# Tuning a minibinder for a Clostridioides difficile repeat protein

The target is a tetratricopeptide repeat protein from Clostridioides difficile, or possibly one domain of it.

Target sequence: MNFDGFPGYSDTTYNALDSINKSLKYLDKNDSDYKKNASNIYNLKGVILMFHKRFDEAQQYLNKALYFNKDNEDPKYNLNTIKNI

Starting minibinder: QLSEKQVKMLKRQINEVIKDMGKELKKKEKKLKDAKDAKKDGGKEEVEEEAEEDEKEIEELKKILKQLKKLFKYLMSVLKKNPFNFTEEEEQ

Predicted starting complex, target first:
């Protein structure tokens, strides 16, 4: 219901998804924040997939975000949003 | 319609990634500057090749940041079309 209010497919969300896919390789694996940063990227990828109504794929990446950082509240909230659709 | 809470959360989530990528860009720019400074001392072909790769990565990171900022601007546009939402812009 609330999620159907998202803009859906657009060049902006498609290009953002492409950019997110490319961004992971630029994270410094030696940075103490690496896992936190990777979690945030995977969470945002999940969100963009939710915009495109690709909920099974979104769930996979939201779970990956939790794998990198179990305390990240954003993927928990986003997974709950999917569950209530 | 996106809820006010959903919009606020999306803005923060996007900005966090923009911030993280901005840090990586600054690291790459510093690395490139250091490589150019080392080249003054008779750098080898390996130093030149590394600098070219760093320039390529900097350009790609700038494109990534540009697209993420466009996503943020798009979300702000959606917020303005719903005048009953929380006025987050004024609280900045």

Every structure here, and every gain, loss or tie in binding, is a computational estimate rather than a measurement.

## Mutant 1

Placed in the starting design, our first incumbent, L to H at position 10, K to S at 28 and I to Q at 64 are predicted to be very unfavorable to binding. The binder's L10 originally rests on target V47 and F51, its K28 grazes Y26, and its I64 lies against S19, K22, S23 and Y26. The mutant has no reliable modelled placement, so no substitution can be singled out.

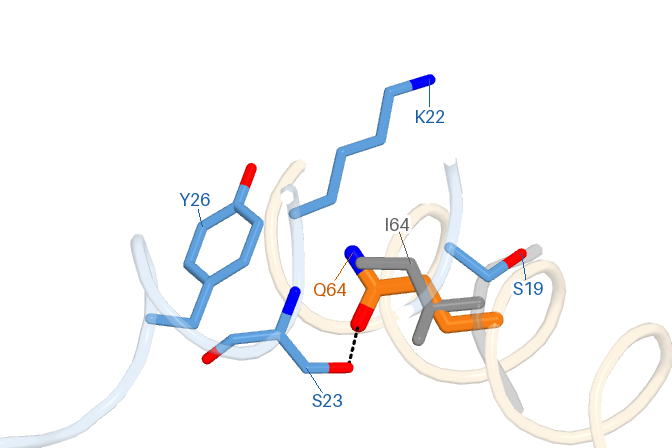
I to Q at position 64, with the old side chain gray, the new one orange and target S19, K22, S23 and Y26 blue. These views use one predicted model apiece and draw its polar contacts as dashes; a bond that most other predictions lack is treated as absent in the text.

## Mutant 2

With L to K at position 10 and V to I at 17, predicted engagement fades sharply. No convincing complex emerges. Lysine may bury a charge against target V47 and F51, while isoleucine may crowd valine's place against target N40, I41 and L44.

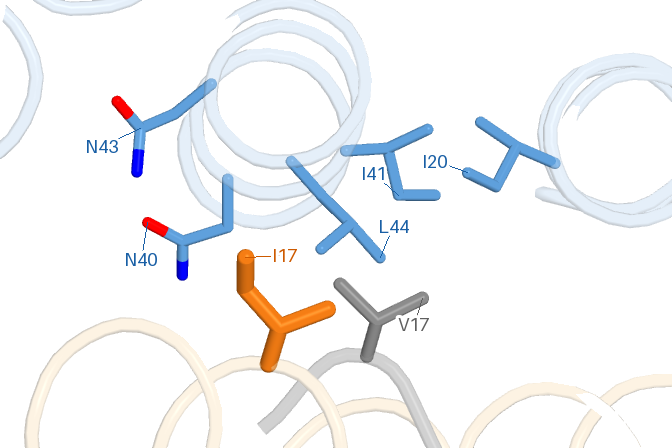
V to I at position 17, with target N40, I41 and L44.

## Mutant 3

When L to K is introduced at both positions 10 and 71, modelled binding is greatly weakened. The binder's L71 normally meets target T13, A16 and I48. The mutant finds no dependable fit, plausibly because two largely nonpolar patches now face charges.

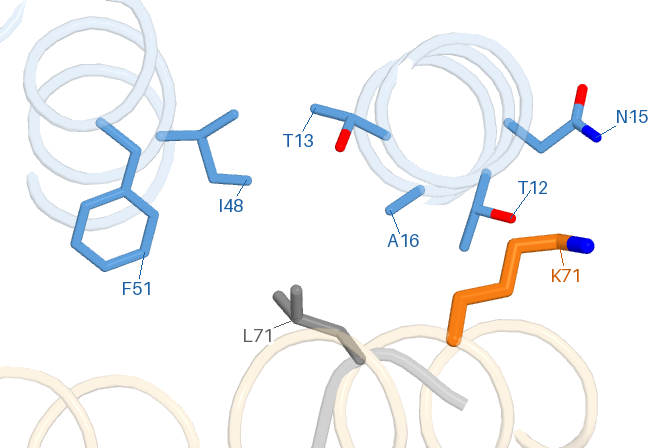
L to K at position 71, with target T13, A16 and I48.

## Mutant 4

For E to Y at position 60, the model expects binding to fall steeply. The binder's E60 forms a salt bridge with target K25 and both touches and hydrogen-bonds to target Y26. Tyrosine is bulkier and uncharged, which may explain why no clear binding arrangement remains.

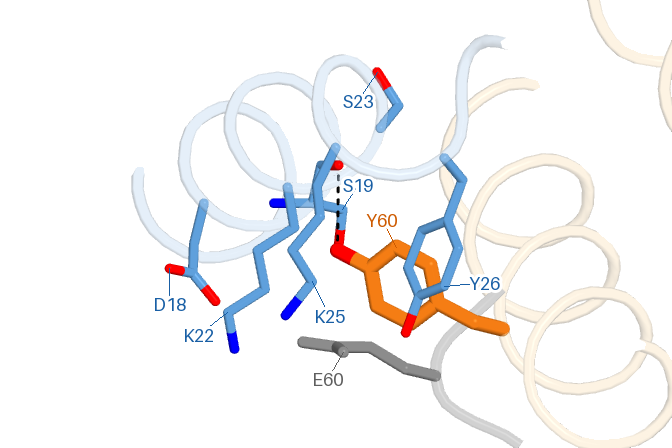
E to Y at position 60, with target K22, K25 and Y26.

## Mutant 5

For binding to the target, K to Y at position 70 is predicted to be detrimental. Tyrosine leans on target T12, which lysine only brushed, but the binder shifts and its L2 leaves target F6. The local gain may not repay that disturbance.

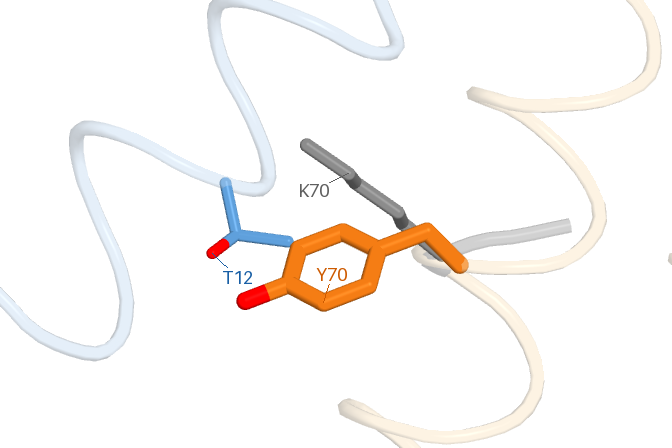
K to Y at position 70, with target T12.

## Mutant 6

R to H at position 12 and L to S at 71 seem, in the model, highly unfavorable to binding. Histidine gives up arginine's salt bridge to target D74, and serine keeps target A16 but loses T13 and I48. The binder moves, trading several other contacts. Either loss could be responsible.

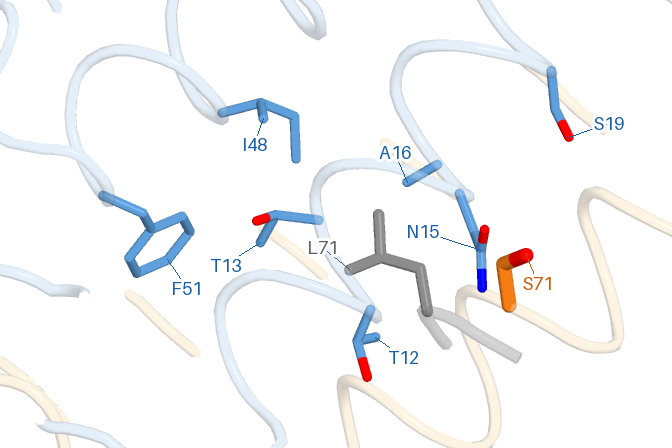
L to S at position 71, with target T13, A16 and I48.

## Mutant 7

With E to V at position 57 and Y to V at 74, engagement is expected to fade. Position 57 still touches target Y26, while position 74 keeps target T12 and exchanges P7 for Y9. The binder also shifts, parting its L2 from target F6, but the contacts identify no single cause.

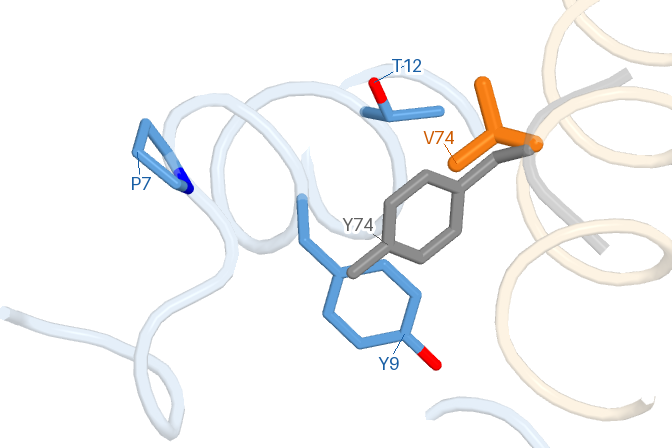
Y to V at position 74, with target P7, Y9 and T12.

## Mutant 8

When Q to Y at position 1, L to M at 2 and E to L at 60 enter the incumbent, predicted binding is much weaker. The first two positions start beside target G5, and the mutant cannot be placed reliably. Leucine's inability to pair with target K25 is a reasonable suspect, given mutant 4.

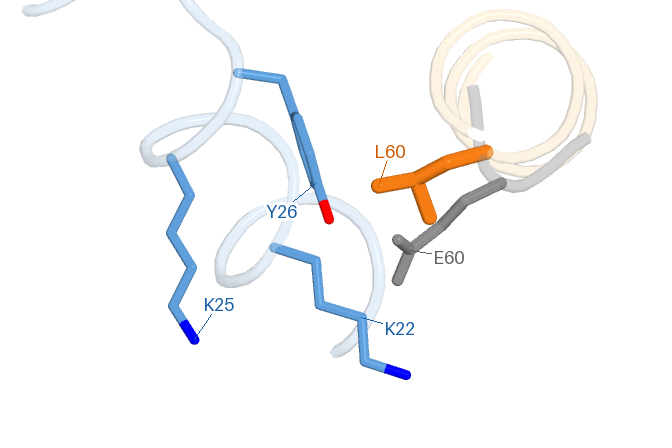
E to L at position 60, with target K22, K25 and Y26.

## Mutant 9

For M to D at position 9 and I to V at 64, the model expects binding to fall. Aspartate loses methionine's contact with target Y77, and valine retains only target S19 among isoleucine's partners. The binder's L10 also leaves target F51, and its Q13 stops hydrogen-bonding to target N78. Shorter side chains may underfill the interface.

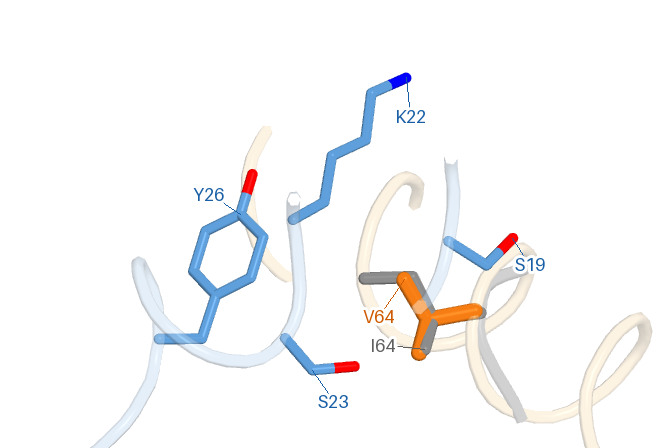
I to V at position 64, with target S19, K22, S23 and Y26.

## Mutant 10

For predicted binding, M to F at position 9 with E to M at 60 is severely detrimental. No trustworthy complex shows how phenylalanine meets target Y77. Once again, though, an uncharged residue replaces the acid that paired with target K25.

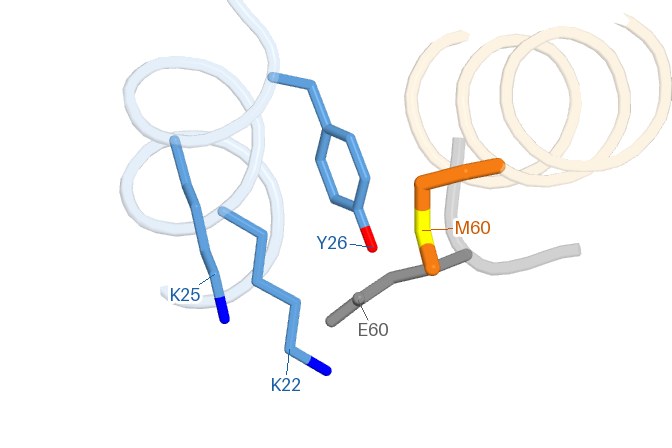
E to M at position 60, with target K22, K25 and Y26.

## Mutant 11

I to L at position 14 and E to D at 60 seem inconsequential for modelled binding. In a shifted complex, leucine settles onto target L44, which isoleucine only skimmed. Aspartate loses the salt bridge to target K25 but keeps the hydrogen bond to Y26, suggesting that an acid able to reach Y26 matters more than the bridge itself.

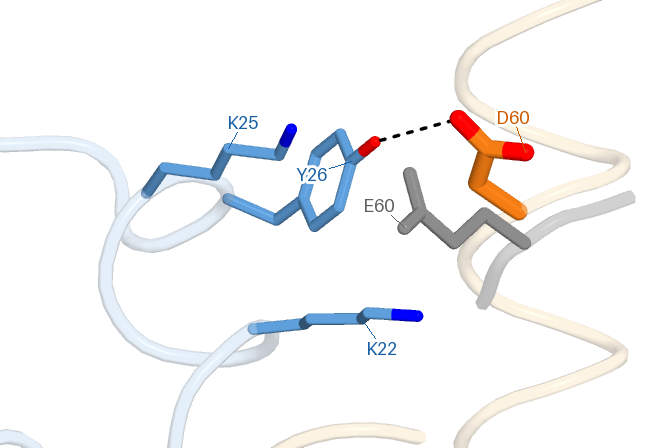
E to D at position 60, with target K22, K25 and Y26.

## Mutant 12

With L to H at position 10 alone, predicted engagement intensifies. Histidine preserves the contacts with target V47 and F51 and adds a hydrogen bond to N78. Its polar ring seems to suit the edge of this nonpolar patch, so mutant 1 probably suffered from the accompanying substitutions. This mutant becomes the incumbent.

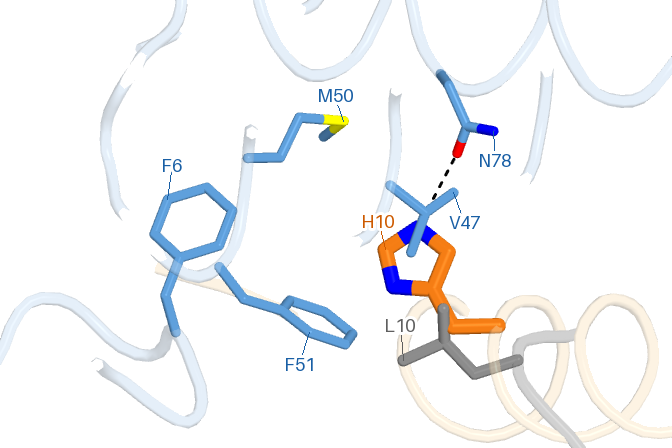
L to H at position 10, with target V47, F51 and N78.

## Mutant 13

When I to M at position 14 and K to V at 28 are introduced, computed binding is greatly weakened. Methionine reaches target F51 as well as L44, while valine loses lysine's light touch on Y26. The binder shifts, separating its E24, K27 and Q67 from target Y26, D28 and N15, respectively. The longer methionine may displace it, though valine could contribute.

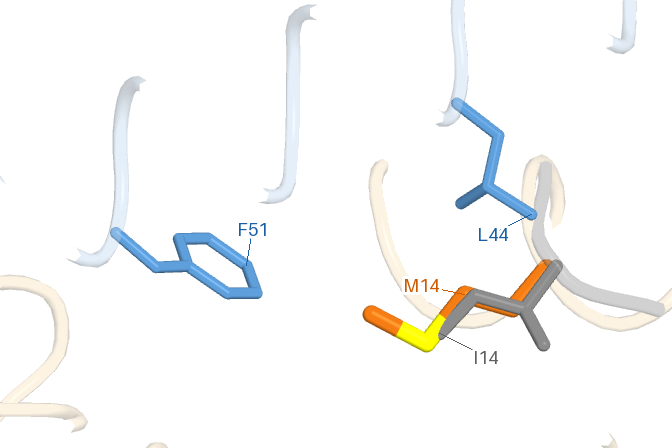
I to M at position 14, with target L44 and F51.

## Mutant 14

For I to A at position 14 and Y to L at 74, the model expects binding to rise. Alanine still touches target L44. Leucine surrenders tyrosine's hydrogen bond to the target P7 backbone but lies against F6, Y9 and T12, and the binder's L2 gains target F51. Less bulk may ease the fit, and both substitutions carry forward.

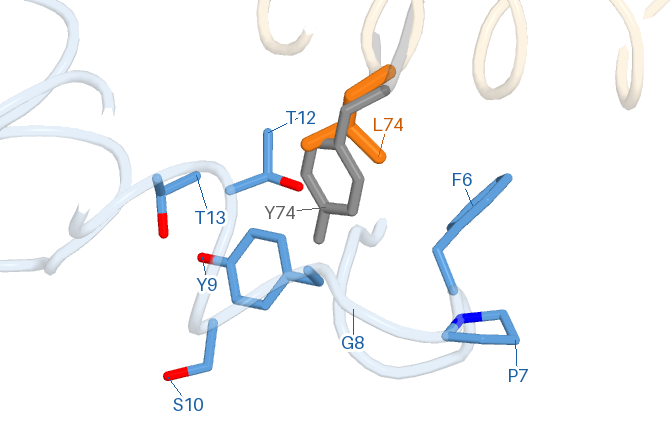
Y to L at position 74, with target F6, P7, Y9 and T12.

## Mutant 15

For binding to the target, Q to N at position 67 is predicted to be neutral. Asparagine stays against target N15 and hydrogen-bonds to S19, while the binder's E60 recovers its polar links to target K25 and Y26. These additions bring no evident benefit, and the incumbent stays.

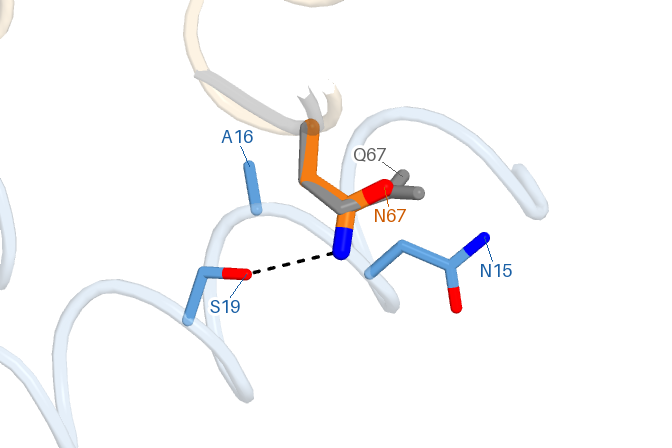
Q to N at position 67, with target N15, A16 and S19.

## Mutant 16

Q to N at position 13 and N to M at 82 appear to matter little for predicted binding. Position 13 keeps its hydrogen bond to target N43 and swaps the one to N78 for bonds to the backbone of N40 and L44. Methionine finds target F6, but the binder's H10 loses its bond to target N78. Gains and losses may cancel, and neither substitution is kept.

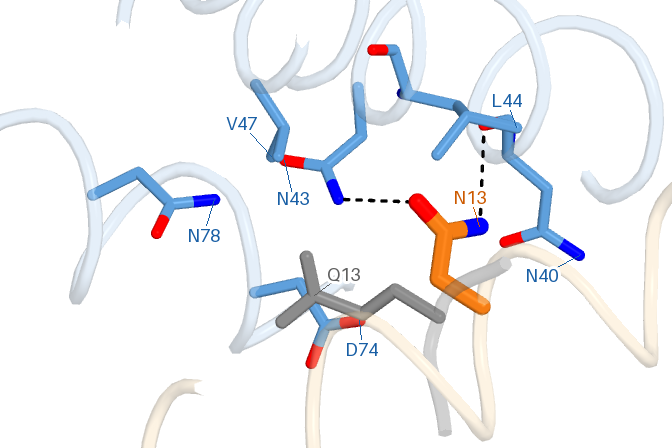
Q to N at position 13, with target N40, N43, L44 and N78.

## Mutant 17

With Q to D at position 6, Q to N at 67 and V to I at 78, engagement is expected to intensify. Aspartate keeps a hydrogen bond to target T81 and adds one to Y77. Asparagine again bonds to target S19, and position 78 moves from target F3 and F6 to P7. Since asparagine alone was neutral, the gain probably involves at least one of the others. All three join the incumbent.

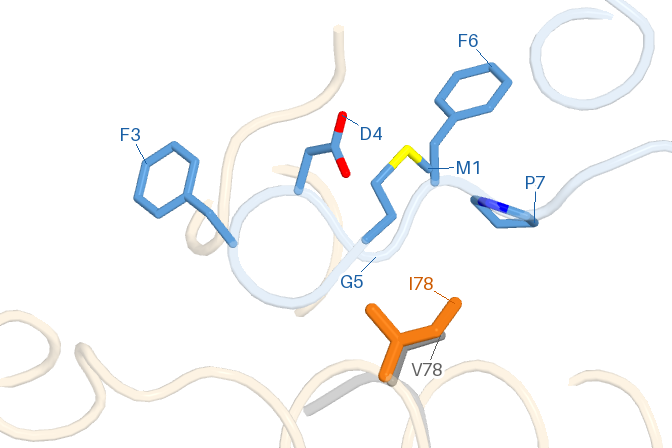
V to I at position 78, with target F3, F6 and P7.

## Mutant 18

When E to T at position 16, A to E at 38 and K to Q at 81 are introduced, modelled binding is essentially unchanged. Threonine removes a negative charge near target D74 but forfeits a hydrogen bond to N40, perhaps an even trade. Glutamine picks up target F6, while position 38 makes no lasting contact. The incumbent stands.

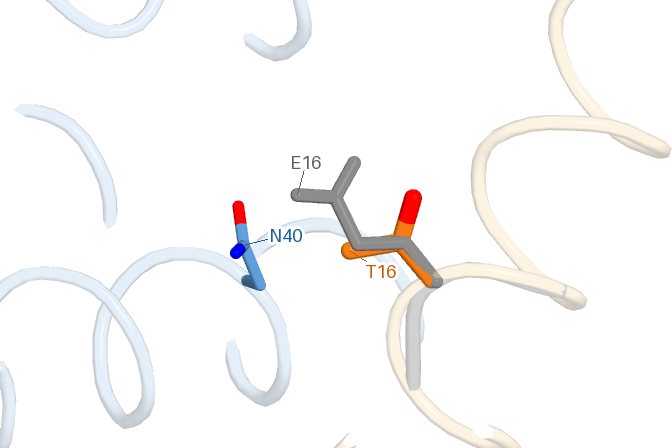
E to T at position 16, with target N40.

## Mutant 19

For R to K at position 12, the model expects binding to hold. Lysine maintains the salt bridge to target D74, so either positive side chain seems to serve. The incumbent keeps its arginine.

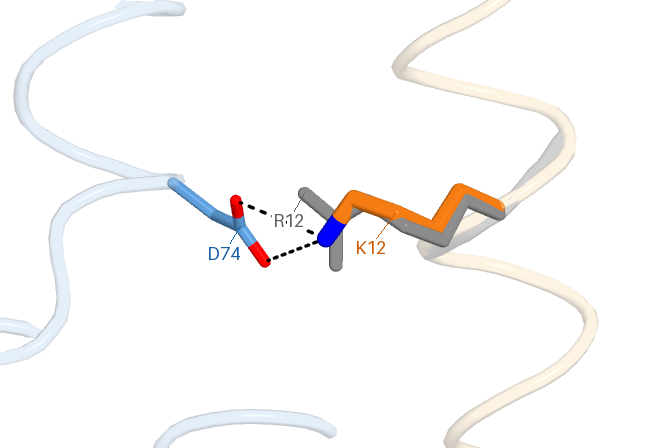
R to K at position 12, with target D74.

## What the target wants

The best design is mutant 17, whose predicted binding is far better than the starting design's and whose interface is modelled with confidence. It carries Q to D at position 6, L to H at 10, I to A at 14, Q to N at 67, Y to L at 74 and V to I at 78.

Final sequence: QLSEKDVKMHKRQANEVIKDMGKELKKKEKKLKDAKDAKKDGGKEEVEEEAEEDEKEIEELKKILKNLKKLFKLLMSILKKNPFNFTEEEEQ

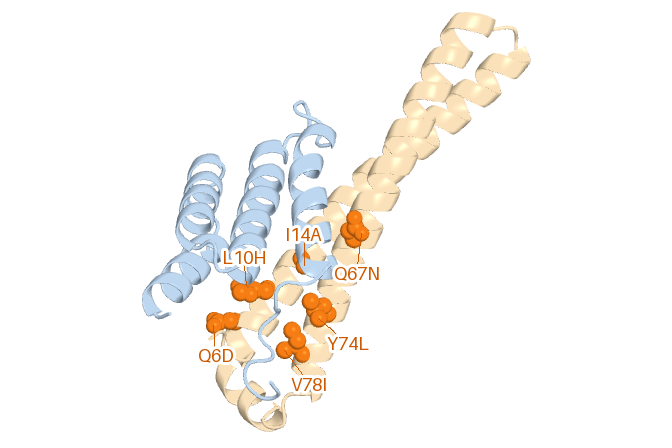
The final complex, with the target pale blue, the binder pale orange and side chains that differ from the start as orange spheres.

On the binder's first helix, the predictions favor histidine at position 10, where it covers target V47 and F51 while hydrogen-bonding to N78. This is the only gain traced to a single substitution. They also support a positive residue at 12 facing target D74, methionine at 9 against target Y77, and hydrogen-bonding side chains at 6 (for target Y77 and T81) and 13 (for target N43). Alanine at 14 is enough to meet target L44.

On the second helix, the predictions favor an acid at position 60 beside target K25 and Y26. Nonpolar side chains carry much of the rest: isoleucine at 64 against target S19, K22 and Y26, leucine at 71 against A16, I48 and F51, leucine at 74 against T12, and isoleucine at 78 against P7.

The predictions most directly discourage tyrosine at binder positions 60 and 70. They also caution against leucine or methionine at 60, lysine at 10, aspartate at 9, methionine at 14, and smaller or polar residues at 64 and 71, although these appear only alongside other substitutions and their individual costs remain uncertain.